The target is a histidine kinase from Flavobacteriaceae, possibly a single domain of it.

Target sequence: MTDLTIFYTDDDEDDLNIFTDAVESIPEKIQLLTYTGGEKLLDAIYNPPPTPHMVFLDLNMPGKNGFDVLSELRNSGENNIPVIIFSTSSEPGIIEKCRFLGANLFITKPILMKDIVKSIQHALAINWKEFVPNSNNFVYKA

Starting minibinder sequence: GPSSADYKQMILAVFAKIAALEDLIADPSTSDGDRESYRRQIDALMAELDRLAQLLEAQKAREAAQ

Structure prediction before any mutation:
């Protein structure tokens, strides 16, 4: 039985802790690795093991921000790792920029723990090999 | 003519214009009339993104054939 591996990067320690608690409440066995910066996330991706099954990525980080990370991942050769943007932003321009840069899903960060759990479960239920982002399915809000 | 890299830069510049307008719309001091005008400008910029995306796709195909 292969455990699912999720990487999550966010410079906000409270958001990292809340996300960790949400993952622990999910019955599936998940290996969660958290990173406080985009450089550390990229280093982890380029130096497996483990290899993530999906990446949750905050946009607003100091130094290498989420747009920079996303662009680098997609420009570094073939990389089919699903990238889920996990952000408080809801502006249409930001959302479309993420889709243009190659994000697979955009999740508006919820306030309540139960909605964070729903958001993670939504991403877990997607068959990423068949999922093609479009204007109707790109954004998830719990 | 423009390269695929040139089209990507044009698209990113349009995203920057949209972001600035979105900031103005979010400003509580912006009048309802100005907010409506900014939304129309964003709509026009979104249409320009669609056109530039088509041009980028065509240019990428030409470069791959070379």
């Amino acid at each position: 039985m292969t455990d699912l591996t999720i990487f999550y990067t966010d410079d906000d320690e409270d958001d990292l802790n809340i996300f960790t608690d949400a993952v622990e409440s999910i019955p599936e066995k998940i290996q969660l690795l958290t990173y406080t910066g985009g450089e550390k996330l990229l280093d982890a991706i380029y130096n497996p093991p483990p290899t993530p099954h999906m990446v949750f990525l905050d946009l607003n980080m100091p130094g290498k921000n989420g747009f920079d990370v996303l662009s680098e991942l997609r420009n570094s050769g073939e990389n089919n790792i699903p990238v889920i943007i996990f952000s408080t932003s809801s502006e249409p321009g930001i959302i479309e920029k993420c889709r243009f840069l190659g994000a697979n899903l955009f999740i508006t960060k919820p306030i309540l723990m139960k909605d964070i759990v729903k958001s993670i479960q939504h991403a877990l239920a997607i068959n990423w090999k068949e999922f093609v982002p479009n204007s109707n399915n790109f954004v998830y809000k719990a | 003519g423009p390269s695929s890299a040139d089209y990507k830069q044009m698209i990113l510049a349009v995203f920057a214009k949209i972001a600035a307008l979105e900031d103005l719309i979010a400003d509580p001091s912006t009048s309802d009339g100005d907010r409506e005008s900014y939304r129309r400008q964003i709509d026009a910029l979104m249409a320009e993104l669609d056109r530039l995306a088509q041009l980028l796709e065509a240019q990428k195909a030409r470069e791959a054939a070379q």

All structures and binding outcomes here are computational predictions, and none has been measured.

Problem: The starting design is the first reference for comparison. What does E22V, in the binder's first helix, do?

Solution: Predicted binding is reduced. Valine replaces an acidic side chain with a short, branched, nonpolar one. Neither design can be placed reliably on the target, so contacts cannot explain the loss. E22 stays.

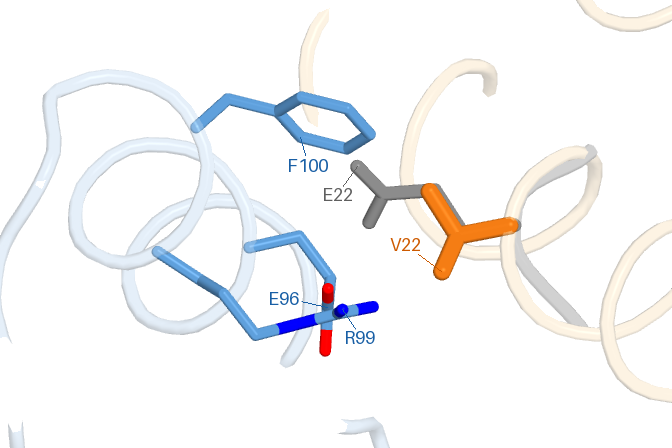
E22V near target E96, R99 and F100, with the old side chain gray, the new one orange and target residues blue. These views use one predicted model apiece and draw its polar contacts as dashes; a bond that most other predictions lack is treated as absent in the text.

Problem: How does K8R, also in the first helix, compare with the reference?

Solution: Predicted binding is essentially unchanged. Arginine keeps lysine's positive charge and long reach, and the binder still has no well-defined position on the target. The edit is not carried forward.

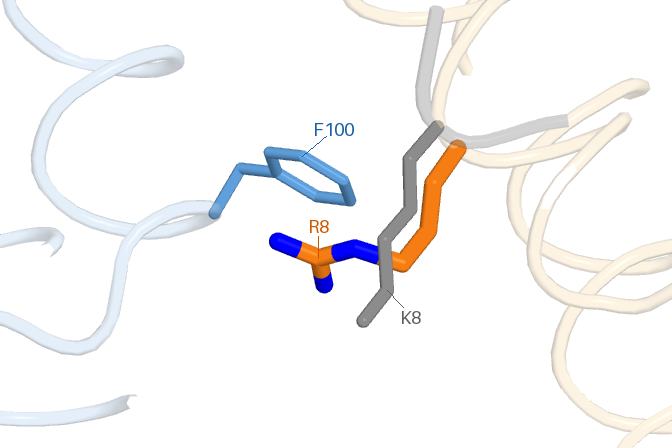
K8R shown with target F100.

Problem: What happens when E22W puts a large aromatic side chain on the first helix?

Solution: The variant is predicted to bind worse. Both a small and a large hydrophobic residue have now fallen short of glutamate here, though there is no dependable model of the complex to show why. The reference stands.

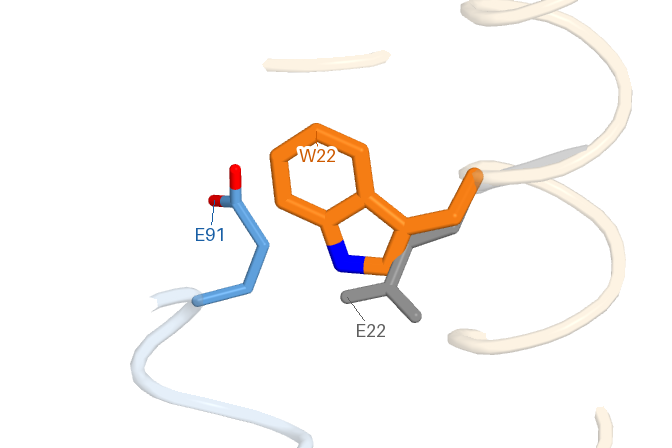
E22W shown with target E91.

Problem: What follows from removing a first-helix side chain with F15G?

Solution: The edit is expected to reduce affinity and is dropped. Glycine gives up hydrophobic surface and tends to destabilize helices. Either could matter, but the binder's placement is uncertain both before and after.

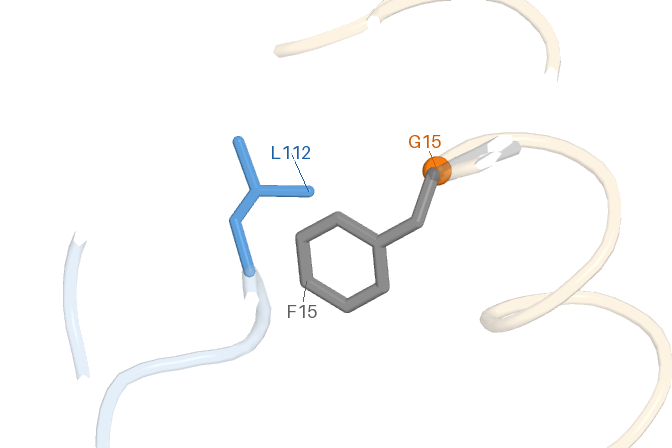
F15G shown with target L112.

Problem: How does a variant fare with F15V in the first helix and A53L in the second?

Solution: It is predicted to bind worse. One hydrophobic side chain shrinks while another grows, and their effects cannot be separated. There are still no trustworthy contacts to interpret, and the starting design remains the reference.

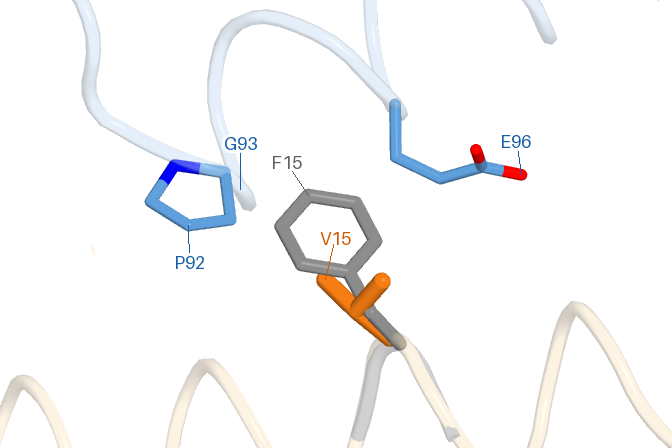
F15V shown with target P92, G93 and E96.

Problem: What is the effect of L12F, which trades leucine for an aromatic residue in the first helix?

Solution: Predicted binding is improved. The binder now takes up a well-defined position, with its F12 lying against target F100 and L101. These neighbors form a hydrophobic patch on a target helix, and a broad, flat ring plausibly covers it well enough to anchor the binder. This variant becomes the reference.

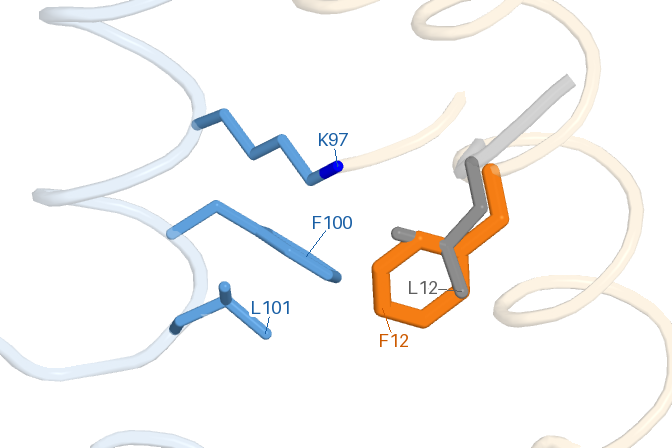
L12F shown with target K97, F100 and L101.

Problem: With F12 in place, what do F15I in the first helix and M46L in the second do together?

Solution: The pair is expected to enhance affinity. Binder I15 meets target E96, K97 and F100, just as phenylalanine did, while binder L46 keeps methionine's contact with target P92 and loses the one with E96.

The second helix also engages differently. Binder L49 gains target E96 and F100, binder A53 gains F100, and binder L56 loses it. The more compact side chains may let the helices settle more snugly, though neither edit can be credited alone. Both are carried forward.

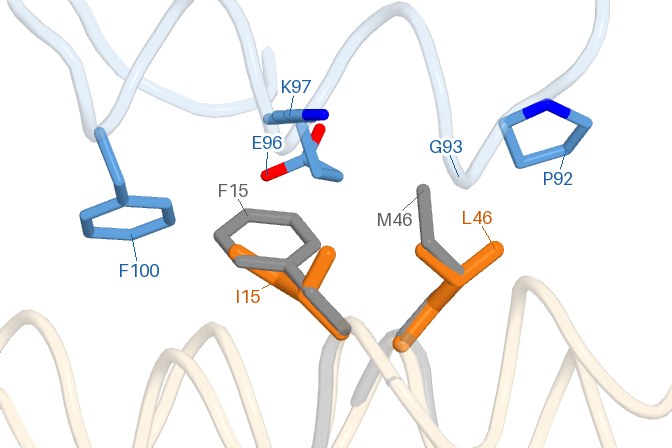
F15I and M46L shown with target P92, G93, E96, K97 and F100.

Problem: What does I15D, an acidic residue at the same first-helix position, do?

Solution: Predicted binding is sharply reduced. Isoleucine rests against target E96, K97 and F100, whereas the aspartate variant cannot be placed with confidence. Although K97 offers a positive charge, aspartate would probably have to shed water beside an aromatic ring and the negative E96. I15 stays.

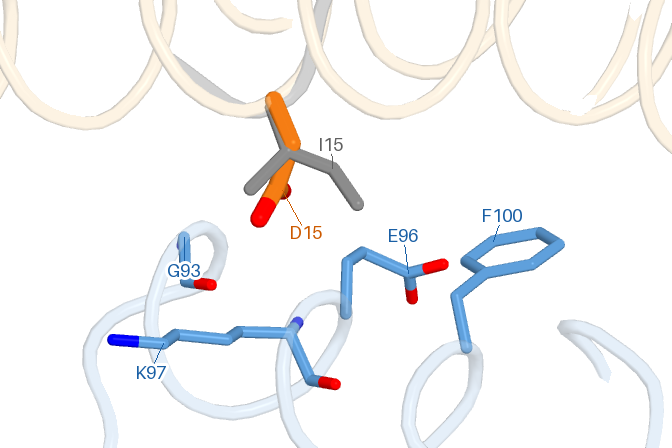
I15D shown with target G93, E96, K97 and F100.

Problem: How does A53L fare on its own in the second helix?

Solution: The variant is predicted to bind far worse. The small methyl group of binder A53 touches target F100, and with leucine the complex loses its defined arrangement. A bulky side chain that branches near the backbone may fit poorly here, even beside a hydrophobic partner. The reference is retained.

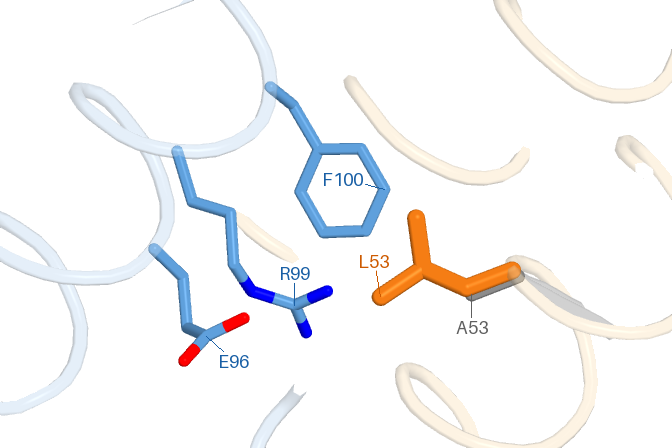
A53L shown with target E96, R99 and F100.

Problem: What comes of L56M, about one turn farther along the second helix?

Solution: Predicted binding is improved. Binder L56 has no consistent contact with the target, but M56 reaches target F100, while binder L49 loses its contact with that ring. Methionine's flexible, unbranched chain probably adapts to the aromatic surface more easily than leucine does. M56 joins the reference.

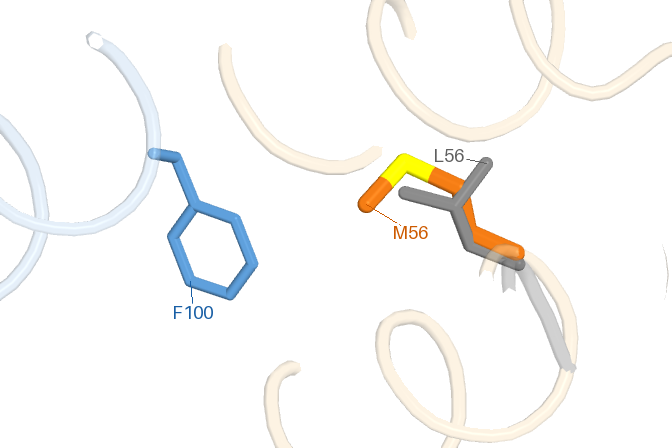
L56M shown with target F100.

Problem: What happens when F12L in the first helix is combined with M56Q in the second?

Solution: A large drop in affinity is predicted. In the reference, binder F12 covers target F100 and L101, and binder M56 also meets F100. With the ring removed and methionine exchanged for a polar amide, no reliable binding mode remains. This variant alone cannot apportion the loss, and neither edit is kept.

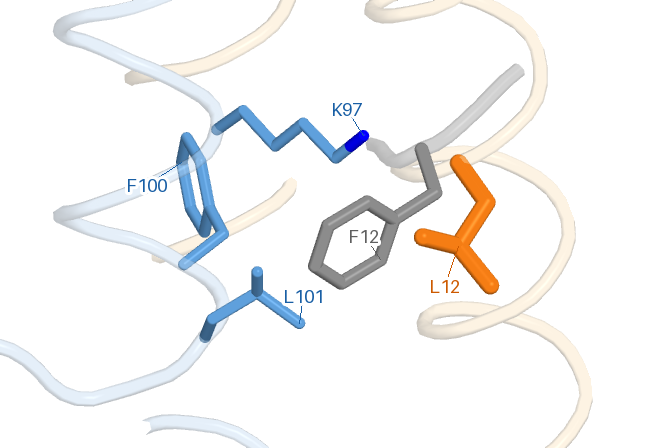
F12L, one edit of the pair, shown with target K97, F100 and L101.

Problem: What does F12L do when M56 is left in place?

Solution: Predicted binding is again greatly reduced. Taking the binder's ring away from target F100 and L101 is enough to unsettle the modelled complex, so the previous loss need not involve M56Q. This mirrors the earlier gain from L12F, and F12 stays.

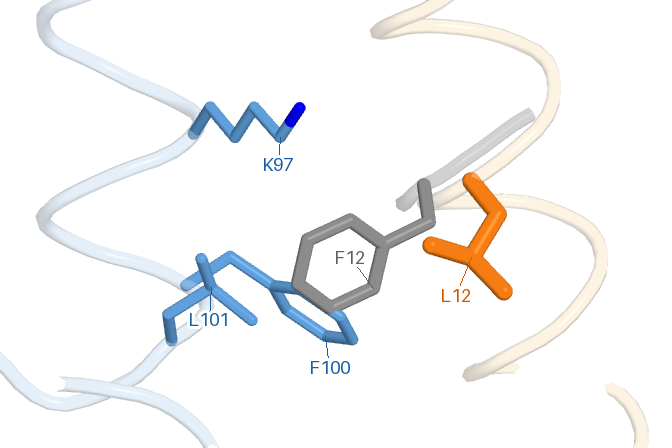
F12L alone, shown with target K97, F100 and L101.

Problem: How does F12I, with a differently branched side chain, compare with the reference?

Solution: This variant is also predicted to bind much worse. Like leucine, isoleucine leaves the binder without a clear position on the target. Hydrophobicity alone seems insufficient against target F100 and L101, which suggests that phenylalanine's size or flat aromatic face matters. The edit is discarded.

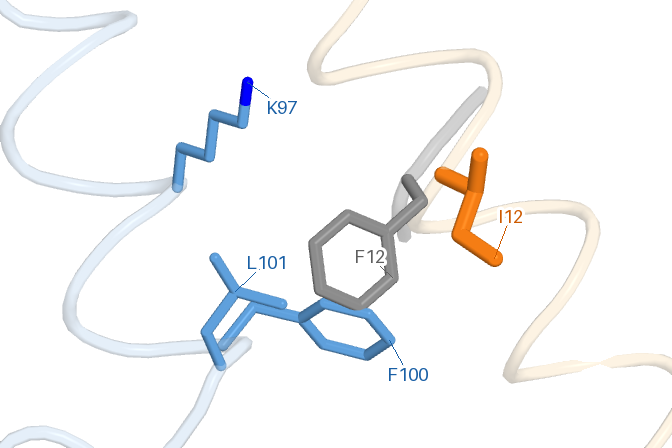
F12I shown with target K97, F100 and L101.

Problem: What is the effect of K8L, one helical turn before binder F12?

Solution: The edit is expected to enhance affinity. Lysine only grazes target F100, whereas leucine sits firmly against it. Since arginine made no appreciable difference in the starting design, the likely benefit is nonpolar surface that extends the patch beside binder F12. This variant becomes the reference.

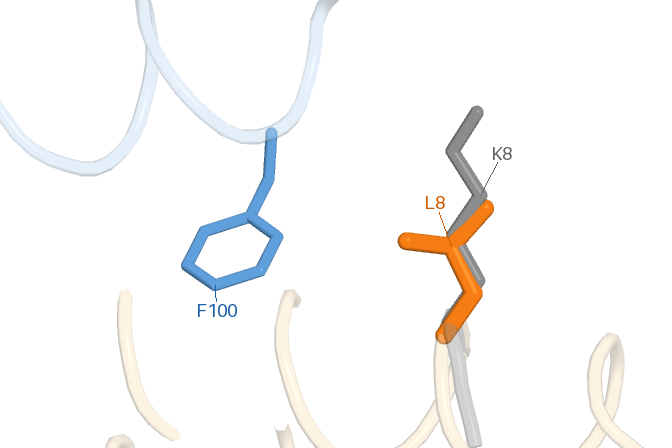
K8L shown with target F100.

Problem: What does E22P do toward the end of the first helix?

Solution: Predicted binding falls steeply. Binder E22 lies against target E91 and P92 and hydrogen bonds to the backbone of G93, despite the nearby negative charge of E91. Proline cannot make that side-chain bond and may distort the helix, either of which could explain why the variant has no settled placement. Valine and tryptophan, which also lack the carboxylate, lost ground earlier. E22 stays.

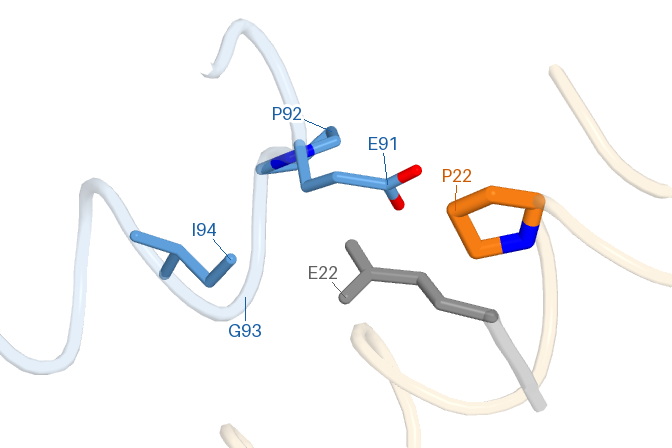
E22P shown with target E91, P92, G93 and I94.

Problem: How does A53Q, a longer polar side chain on the second helix, fare?

Solution: Predicted binding is reduced. Glutamine keeps alanine's contact with target F100 and adds a hydrogen bond to target R99, so the contacts do not explain the result. The bond may not repay the cost of ordering and partly burying a flexible polar group. The reference stands.

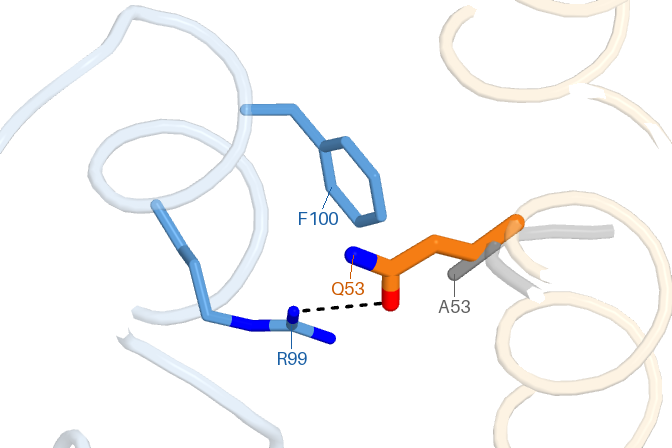
A53Q shown with target R99 and F100.

Problem: What do L49V and A53E, a turn apart on the second helix, do together?

Solution: The variant is predicted to bind better. In the current reference, binder L49 touches target E96 and F100, while the smaller V49 touches only F100. Binder E53 keeps its position's contact with F100 and forms a salt bridge with target R99.

Charge pairing may reward a long side chain more than glutamine's neutral hydrogen bond does, and valine may make room for it. Neither edit is tested alone, so the gain belongs to the pair, and both are carried forward.

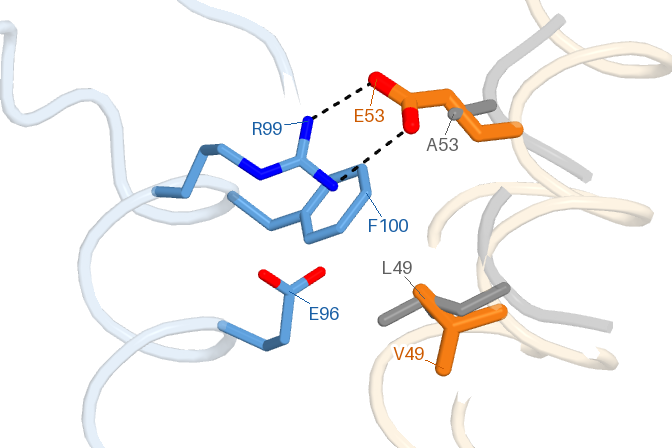
L49V and A53E shown with target E96, R99 and F100.

Problem: What follows from M56R, which adds a positive charge to the second helix?

Solution: The edit is expected to reduce affinity. By this stage binder M56 only brushes target F100, and arginine does the same, so the contacts offer little explanation. The new charge finds no evident partner on the target. M56 stays.

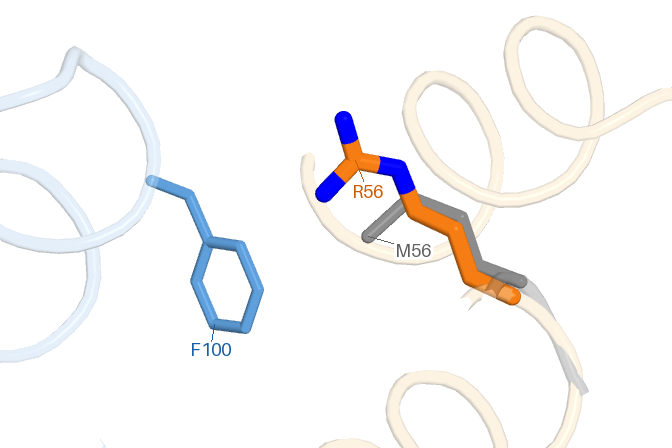
M56R shown with target F100.

The best design overall carries K8L, L12F, F15I, M46L, L49V, A53E and L56M. It is predicted to bind far better than the starting design, and its interface is modelled with confidence.

Final sequence: GPSSADYLQMIFAVIAKIAALEDLIADPSTSDGDRESYRRQIDALLAEVDRLEQLMEAQKAREAAQ

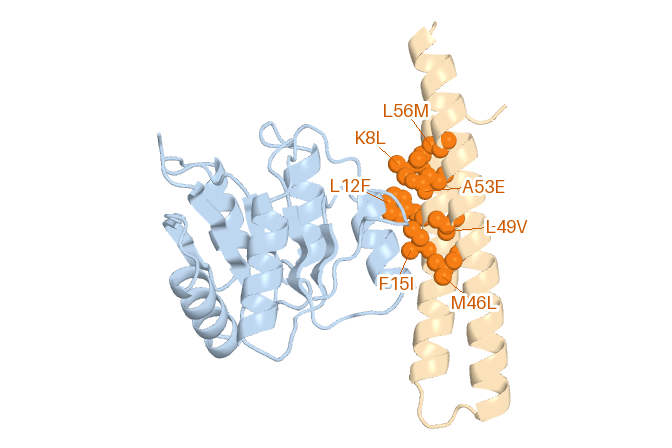
The whole final complex, with the target pale blue, the binder pale orange and side chains that differ from the start as orange spheres.

The predictions favor a binder that surrounds target F100 with nonpolar side chains. Central among them is phenylalanine at binder position 12, which also covers target L101 and is supported by binder L8, I11 and V49. The hydrophobic surface continues with binder I15 against target E96 and K97, binder I18 against target G93, and binder L46 against target P92. Methionine is preferred at binder position 56, although its final contact is marginal.

At the edges, the models favor two glutamates: binder E22, which hydrogen bonds to the backbone of target G93, and binder E53, introduced together with V49, which pairs with target R99. Binder D50 remains near the like charge of target E96, a possible strain that no variant tests.

The largest predicted losses come from replacing binder F12 with leucine or isoleucine, or from placing aspartate at 15, proline at 22 or leucine at 53. The predictions also disfavor glycine at 15, valine or tryptophan at 22, glutamine at 53 and arginine at 56.